A minibinder against Entamoeba eIF4E

The surface this binder covers is a largely helical face of eukaryotic translation initiation factor 4E from Entamoeba, where hydrophobic side chains lie among charged ones and loops line the edges. All structures here are modeled, and every outcome is a prediction drawn from those models, not a measurement.

Target sequence: MEPTTPSTSLESQHLLLNKWTYWFDSNKYESQSRDNLSSLEELYTFSTVEQFWGLYDGLEKATSFPKGSDCYYMKFGVTPNTTSYEKGGKLRFGVPLAKAECIWKNLILMCIGENFENSEFLVGVELSIRSDAKFNIYFNYWDDNFRSLVSEIKEYVEISPKTSFKFFPEVGRIIEIN

Starting binder, 66 residues: MENFFALIAGPGYPENEEAIREAIERGDRERMLAVVREAIRDYPPGTQANIIDFAELVFRKAQARR

Backbone model:
Amino acid sequence: MEPTTPSTSLESQHLLLNKWTYWFDSNKYESQSRDNLSSLEELYTFSTVEQFWGLYDGLEKATSFPKGSDCYYMKFGVTPNTTSYEKGGKLRFGVPLAKAECIWKNLILMCIGENFENSEFLVGVELSIRSDAKFNIYFNYWDDNFRSLVSEIKEYVEISPKTSFKFFPEVGRIIEIN
Amino acid sequence: MENFFALIAGPGYPENEEAIREAIERGDRERMLAVVREAIRDYPPGTQANIIDFAELVFRKAQARR
Repeated sequence: MEPTTPSTSLESQHLLLNKWTYWFDSNKYESQSRDNLSSLEELYTFSTVEQFWGLYDGLEKATSFPKGSDCYYMKFGVTPNTTSYEKGGKLRFGVPLAKAECIWKNLILMCIGENFENSEFLVGVELSIRSDAKFNIYFNYWDDNFRSLVSEIKEYVEISPKTSFKFFPEVGRIIEIN
Repeated sequence: MENFFALIAGPGYPENEEAIREAIERGDRERMLAVVREAIRDYPPGTQANIIDFAELVFRKAQARR
């Protein structure tokens, strides 16, 4: 699937604050693969609003991907599953598959739009298709003061305030966040 | 906030961003949508629908903070 860039000139394209890369992982080599048999694919790097919408329009709906699939939007230079940050980690929450597409769209837009407090520490977002839809939000740095960000995420992606979030630090114990 | 509005402003972004921001500040949903629809009319229909959905989210979020 190739993303479609609008036919307008580059001079009319609107720059995002950062470059982002879309990655897809089918996990078809789920056995203990190390650098030799990776199913992770780096598919498209974009830096403009028009490039993003061209990509998004060209992708299948989240619910059309096989179970076991992972989708990522990562800041340029950050590789899923390989890049790690000692003071960072990831936030995780889950929703029923039926709700996944709308929530994924809103989360991607929150991520690349960077219109929230402490946005510079967010380095990517992931949707994993399993029996439910699992979302991960990746941080290169996490501070306990970021608790208010979970409430803002819930409001932005329009999920229940009661949705349980967990933070998985790179170093340390899992933190449950309500 | 500037790049945030760019996601809905389309190719005419300086003028469209200003008009959208003003409509949101006034609480004028119909005006905001009129600007957005005209700005994105040349995008594929699915992309237009997604942008409209996002514009509505931005509007709702802005009104809730008033």

The binder leans mainly on its helices 1 and 4. They cover target V49, W53, L109 and Y156 and reach charged neighbors such as D57, K105 and E158. Each mutant is built on, and compared with, the best design so far, called the parent.

1. With P44->T and G46->K, predicted affinity for the target increases. Both original residues, one in a loop and one in helix 4, only graze target D57. Now both pack against it, T44 hydrogen-bonds to it, and K46 hydrogen-bonds to the target backbone at D57 and L59. Supplying donors to this oxygen-rich edge probably helps, though the credit is shared. Both changes are kept.

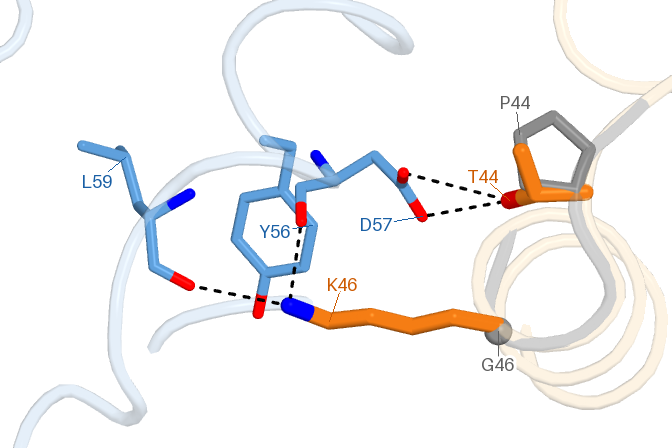
P44->T and G46->K beside target Y56, D57 and L59, with old side chains gray, new ones orange and target residues blue. Throughout, dashed lines are the polar contacts of just the one model drawn; the text counts only contacts that most of the models share.

2. Swap in N3->E and R60->L, and the binder is predicted to end up much weaker. In the parent, N3 of helix 1 rests on target L16 and L17, while R60 of helix 4 forms a salt bridge with target E158. The mutant has no reliable pose. Placing a charge beside leucines could be costly, as could removing the charge that pairs with E158. The parent stays.

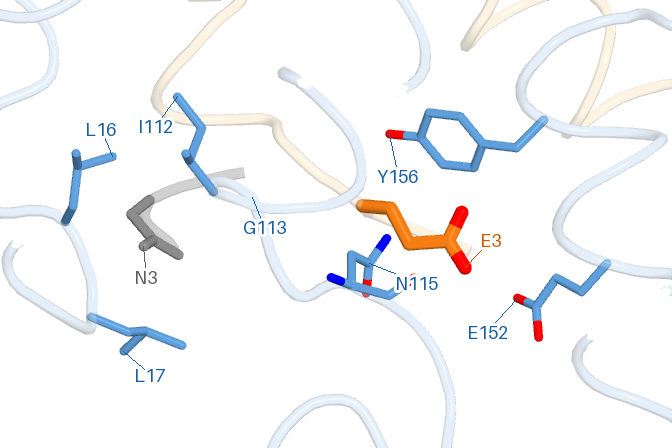
N3->E laid onto the parent's pose, near target L16, L17 and I112.

3. If F4->W and T47->E are engineered in, the target is expected to find a far looser partner. Binder F4 lies against target G113, N115 and Y156, and T47 packs on target W53 and hydrogen-bonds to D57. The mutant cannot be placed with confidence. Tryptophan may be too bulky, and glutamate would bring negative charge to an aspartate. Neither is kept.

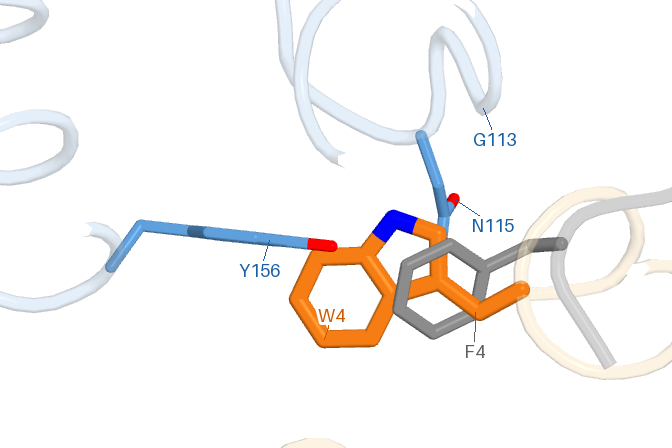
F4->W beside target G113, N115 and Y156.

4. The predicted effect of I51->F, L57->Y and R60->N on binding is strongly negative. Along the parent's helix 4, I51 touches target W53, L57 touches target N106, Y156 and E158, and R60 pairs with E158. Asparagine cannot keep that salt bridge, but without a dependable pose its share of the loss is unclear. All three are dropped.

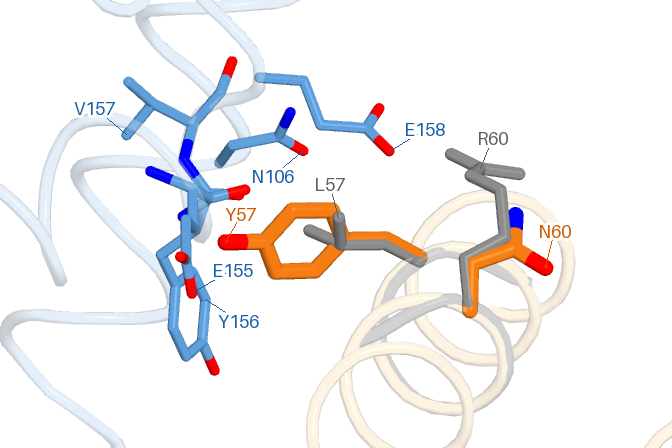
L57->Y and R60->N laid onto the parent's pose, near target N106, Y156 and E158.

5. If we introduce M1->L and Y13->N, we expect much looser binding. These binder loop residues rest on target N115 and H14, respectively. Asparagine offers histidine less surface than tyrosine does, yet such peripheral contacts hardly explain why no convincing pose remains. The parent stands.

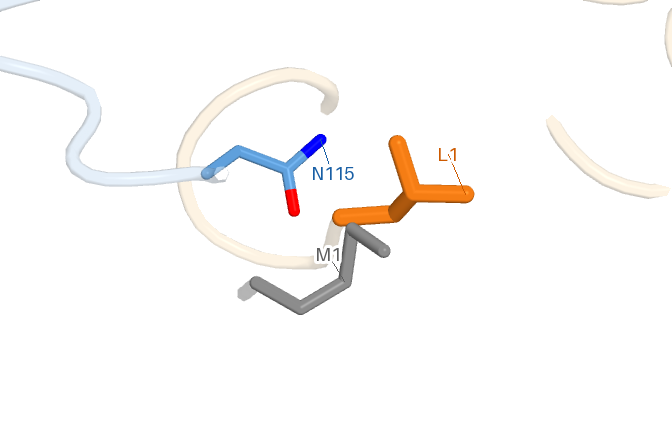
M1->L beside target N115.

6. The binder is modified through A6->L and I51->W, and its predicted affinity falls sharply. A6 in helix 1 sits against target H14, and I51 against target W53. Both replacements are bigger, so crowding is conceivable, but the modeled complex is too uncertain to show it. Both are discarded.

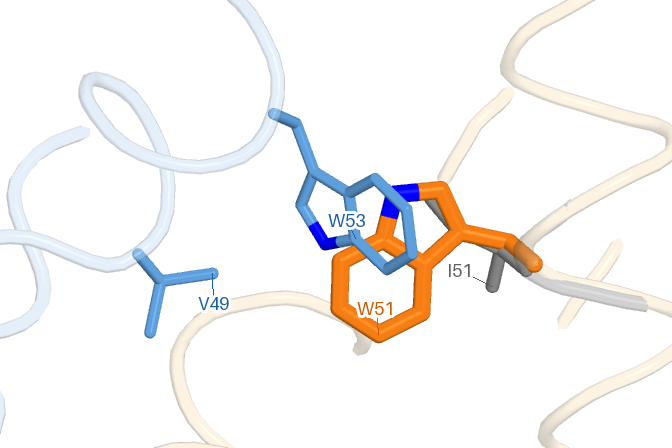
I51->W laid onto the parent's pose, near target V49 and W53.

7. With N3->W and L7->A, affinity will probably decrease. Binder N3 contacts target L16 and L17, while L7 packs against target V49 and L109 and makes a backbone hydrogen bond to W53. Neither replacement keeps a steady contact. The binder shifts, and its F4 leaves target Y156 while its L57 leaves N106. Alanine is plausibly too short to anchor helix 1, though tryptophan may contribute. The parent is retained.

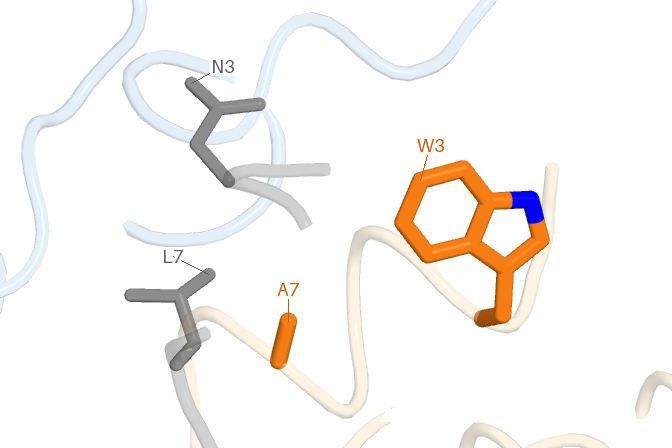
N3->W and L7->A, with the parent laid onto the mutant's pose and no target residue near enough to draw.

8. Swap in F4->L and I51->L, and the binder is computed to be far weaker. The parent's F4 spans target G113, N115 and Y156, and its I51 meets target W53. Both positions stay hydrophobic, yet no trustworthy pose emerges, suggesting that shape matters at one or both. This mutant is set aside.

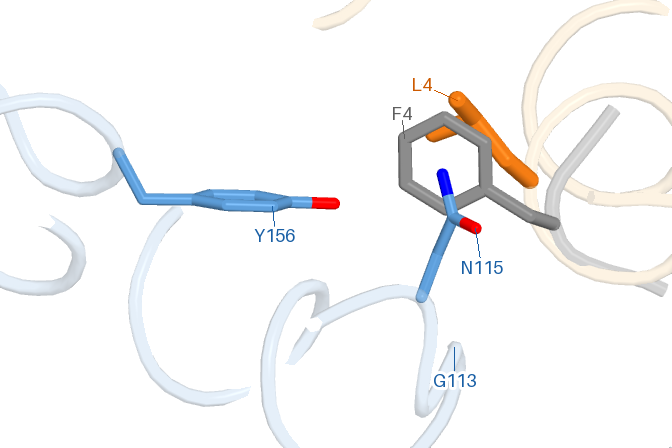
F4->L beside target G113, N115 and Y156.

9. If P11->I and Y13->L are built in, the target should meet a much looser partner, by prediction. In this binder loop, P11 has no lasting target contact and Y13 lies on target H14. The mutant's placement is unreliable. Losing proline's rigidity or tyrosine's ring could be responsible, and this is a second setback involving Y13. Neither change is kept.

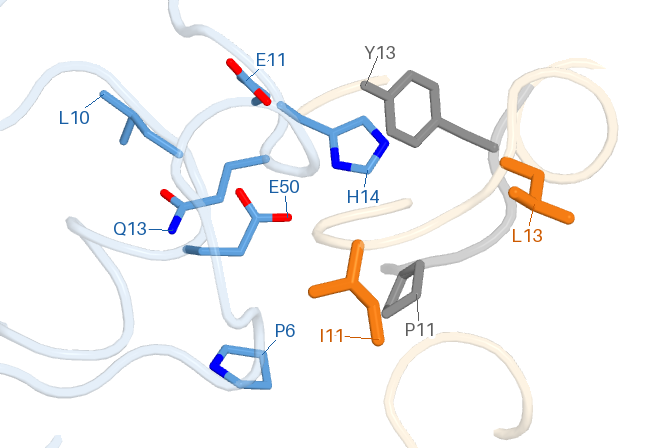
P11->I and Y13->L near target P6, L10 and H14.

10. The computed effect of I51->A, L57->R and R60->Q is heavily negative. Alanine would cover less of target W53, arginine puts a charge where leucine meets target Y156, and glutamine cannot form the salt bridge to target E158. With no credible pose, any of these could be the cause. The parent carries on.

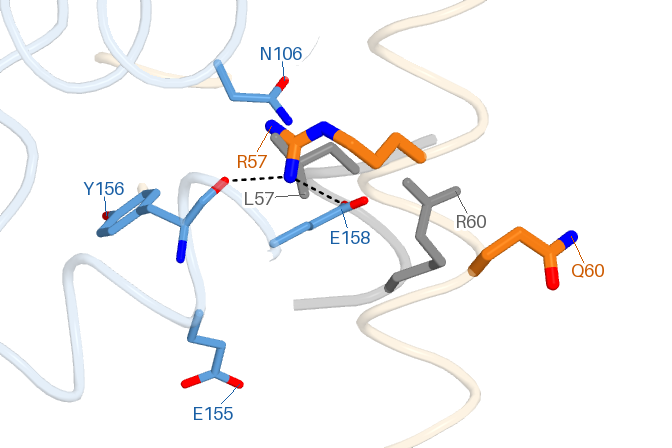
L57->R and R60->Q beside target N106, Y156 and E158.

11. If we introduce D42->E and F54->E, the prediction is far looser binding. Binder D42 is a loop residue without steady target contact, whereas F54 in helix 4 packs against target L109 and Y156. The mutant finds no dependable pose. Burying a carboxylate against hydrophobic side chains is the likelier culprit. Both changes are dropped.

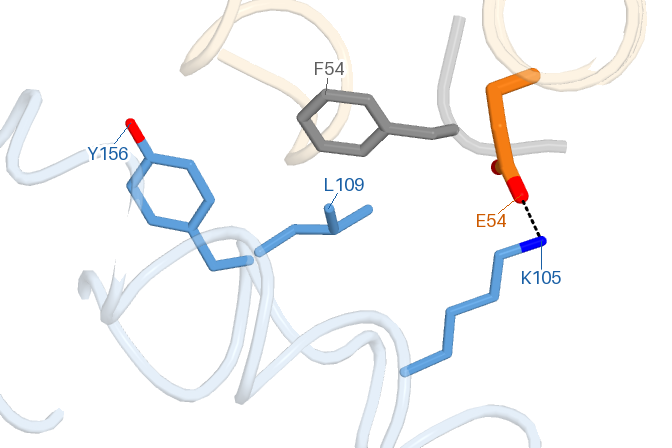
F54->E beside target K105, L109 and Y156.

12. Through F4->L and N50->G, the binder's predicted affinity rises. L4 keeps only target N115 from phenylalanine's contacts. G50, in helix 4, gives up packing on target W53 and Y56 and a hydrogen bond to K105, which it now only brushes. The binder shifts: its N3 hydrogen-bonds to the backbone of target G113, and its Y43 and T44 gain contacts with target D57, although its K46 leaves D57 and its L57 leaves N106. Smaller side chains may let it settle better. Since F4->L also appears in mutant 8, its effect must be judged with its companion change. Both are kept.

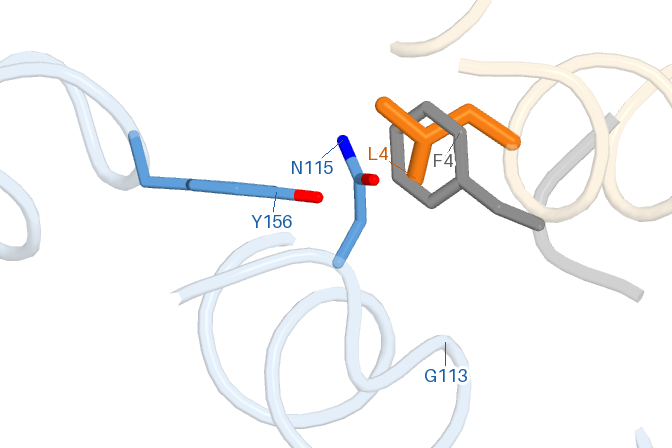
F4->L beside target G113, N115 and Y156.

13. With M1->L, T47->H and D53->Q, affinity will probably drop steeply. Binder M1 only grazes target N115, but T47 packs on target Y56 and D57 and hydrogen-bonds to D57. Binder D53 forms a salt bridge with target K105, despite the like charge of nearby E158. No reliable pose results, perhaps because histidine fits poorly or glutamine forfeits the bridge. The parent stays.

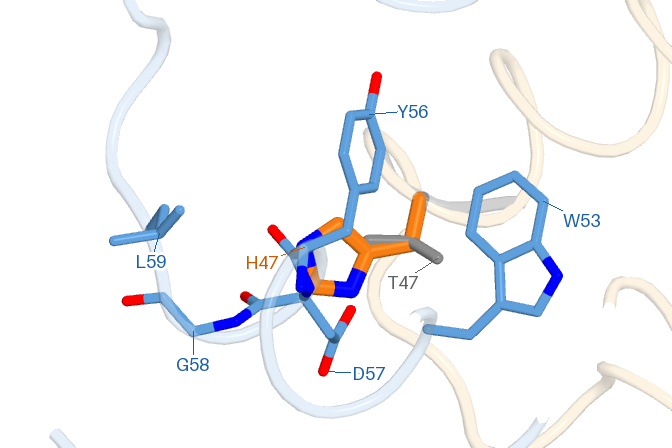
T47->H laid onto the parent's pose, near target W53, Y56 and D57.

14. Swap in L7->T, G12->M and E17->A, and the binder is predicted to end up much weaker. L7 packs against target V49, L109 and I112, whereas T7 makes only glancing contacts. Binder position 12 has no steady contact either way, and 17 loses a faint touch on target H14. The pose moves, pulling binder A6 off H14 and Y43 off target D57. As in mutant 7, shortening L7 looks the likeliest cause. None is kept.

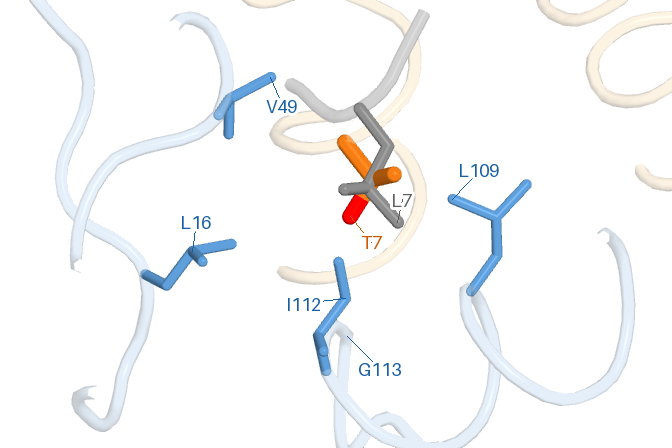
L7->T beside target V49, L109 and I112.

15. If L4->E, E17->H and K46->M are engineered in, the target is expected to find an essentially unchanged partner. Binder E4 still packs on target N115 and adds hydrogen bonds to it and to Y156. M46 trades lysine's hydrogen bonds to the target backbone at Y56 and L59 for packing on target K61. Binder position 17 skims target H14 as before. Gains and losses may cancel, and the parent remains.

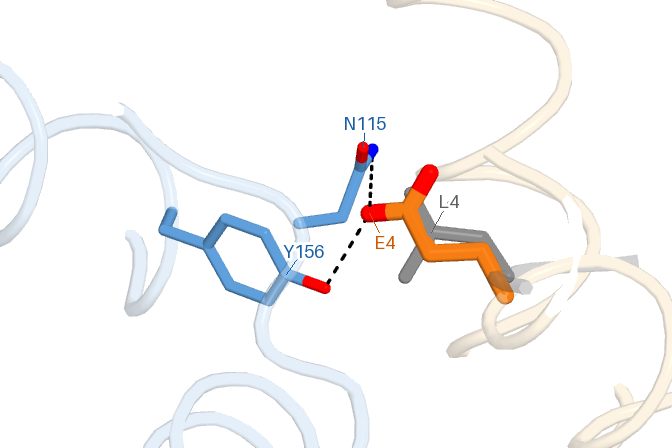
L4->E beside target N115 and Y156.

16. The predicted effect of F5->L, E25->D and L57->F is positive. Binder positions 5 and 25 make no steady target contact before or after. L57 packs on target Y156 and E158, while F57 packs on Y156 and E155. Binder G50 gains a backbone hydrogen bond to target K105, and binder K61 a salt bridge with target E152. The broader ring may seat helix 4 better, though it is not tested alone. All three are carried forward.

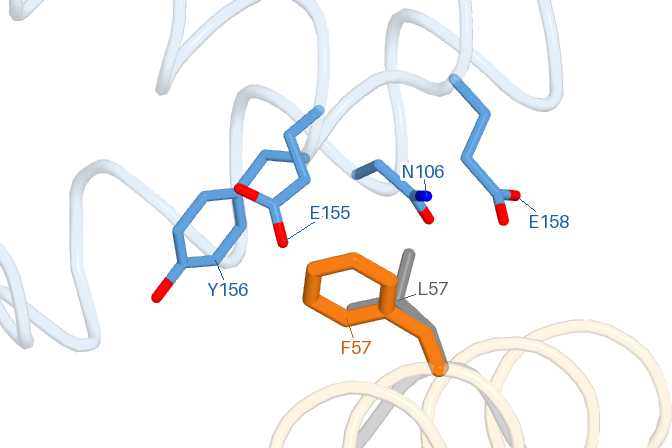
L57->F beside target E155, Y156 and E158.

17. If we introduce N3->G and F54->Y, we expect looser binding. Binder N3 packs on target L17 and G113 and hydrogen-bonds to the G113 backbone, while glycine only brushes G113 and N115. Y54 keeps target L109 but loses Y156, perhaps because its hydroxyl suits this hydrophobic spot poorly. Binder L4 gains Y156, F57 loses target E155, and K61 switches its salt bridge from target E152 to E155. Neither change is kept.

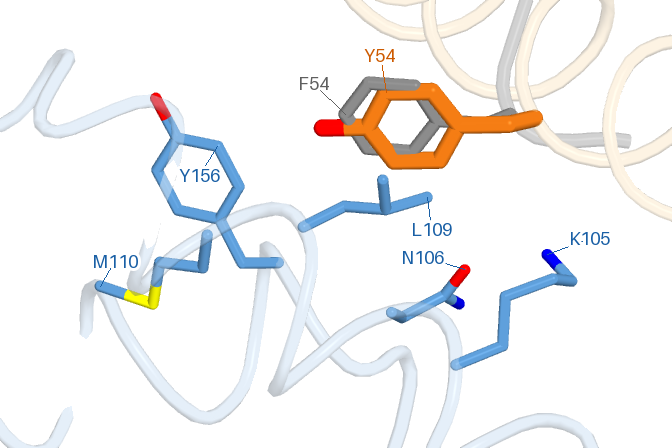
F54->Y beside target K105, L109 and Y156.

The best design is mutant 16, which carries F4->L, F5->L, E25->D, P44->T, G46->K, N50->G and L57->F. It is predicted to bind far better than the starting binder, with a confidently modeled interface.

Final sequence: MENLLALIAGPGYPENEEAIREAIDRGDRERMLAVVREAIRDYTPKTQAGIIDFAEFVFRKAQARR

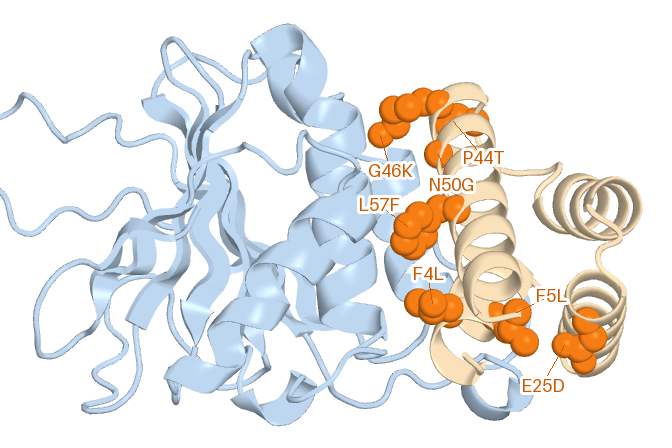
The final complex, target pale blue and binder pale orange, with side chains that differ from the start shown as orange spheres.

Because changes always come in groups, preferences at single positions are inferences. The predictions favor a hydrophobic center: binder L7 against target V49, L109 and I112, I51 against W53, F54 against L109 and Y156, and F57 against E155 and Y156. Glycine at binder position 50 works alongside leucine at 4, and position 4 also appears to accept glutamate.

Around that center they favor matched polar groups. Binder T44 and T47 hydrogen-bond to target D57, while binder N3 and the seemingly replaceable K46 reach the target backbone. Binder D53, R60 and K61 pair with target K105, E158 and E152, respectively. The predictions argue against shortening L7, adding charge or a hydroxyl at 54, enlarging T47, or removing the charge at 53 or 60. They also favor leaving binder M1, N3, Y13 and I51 alone, since every mutant that alters one fares worse than its parent.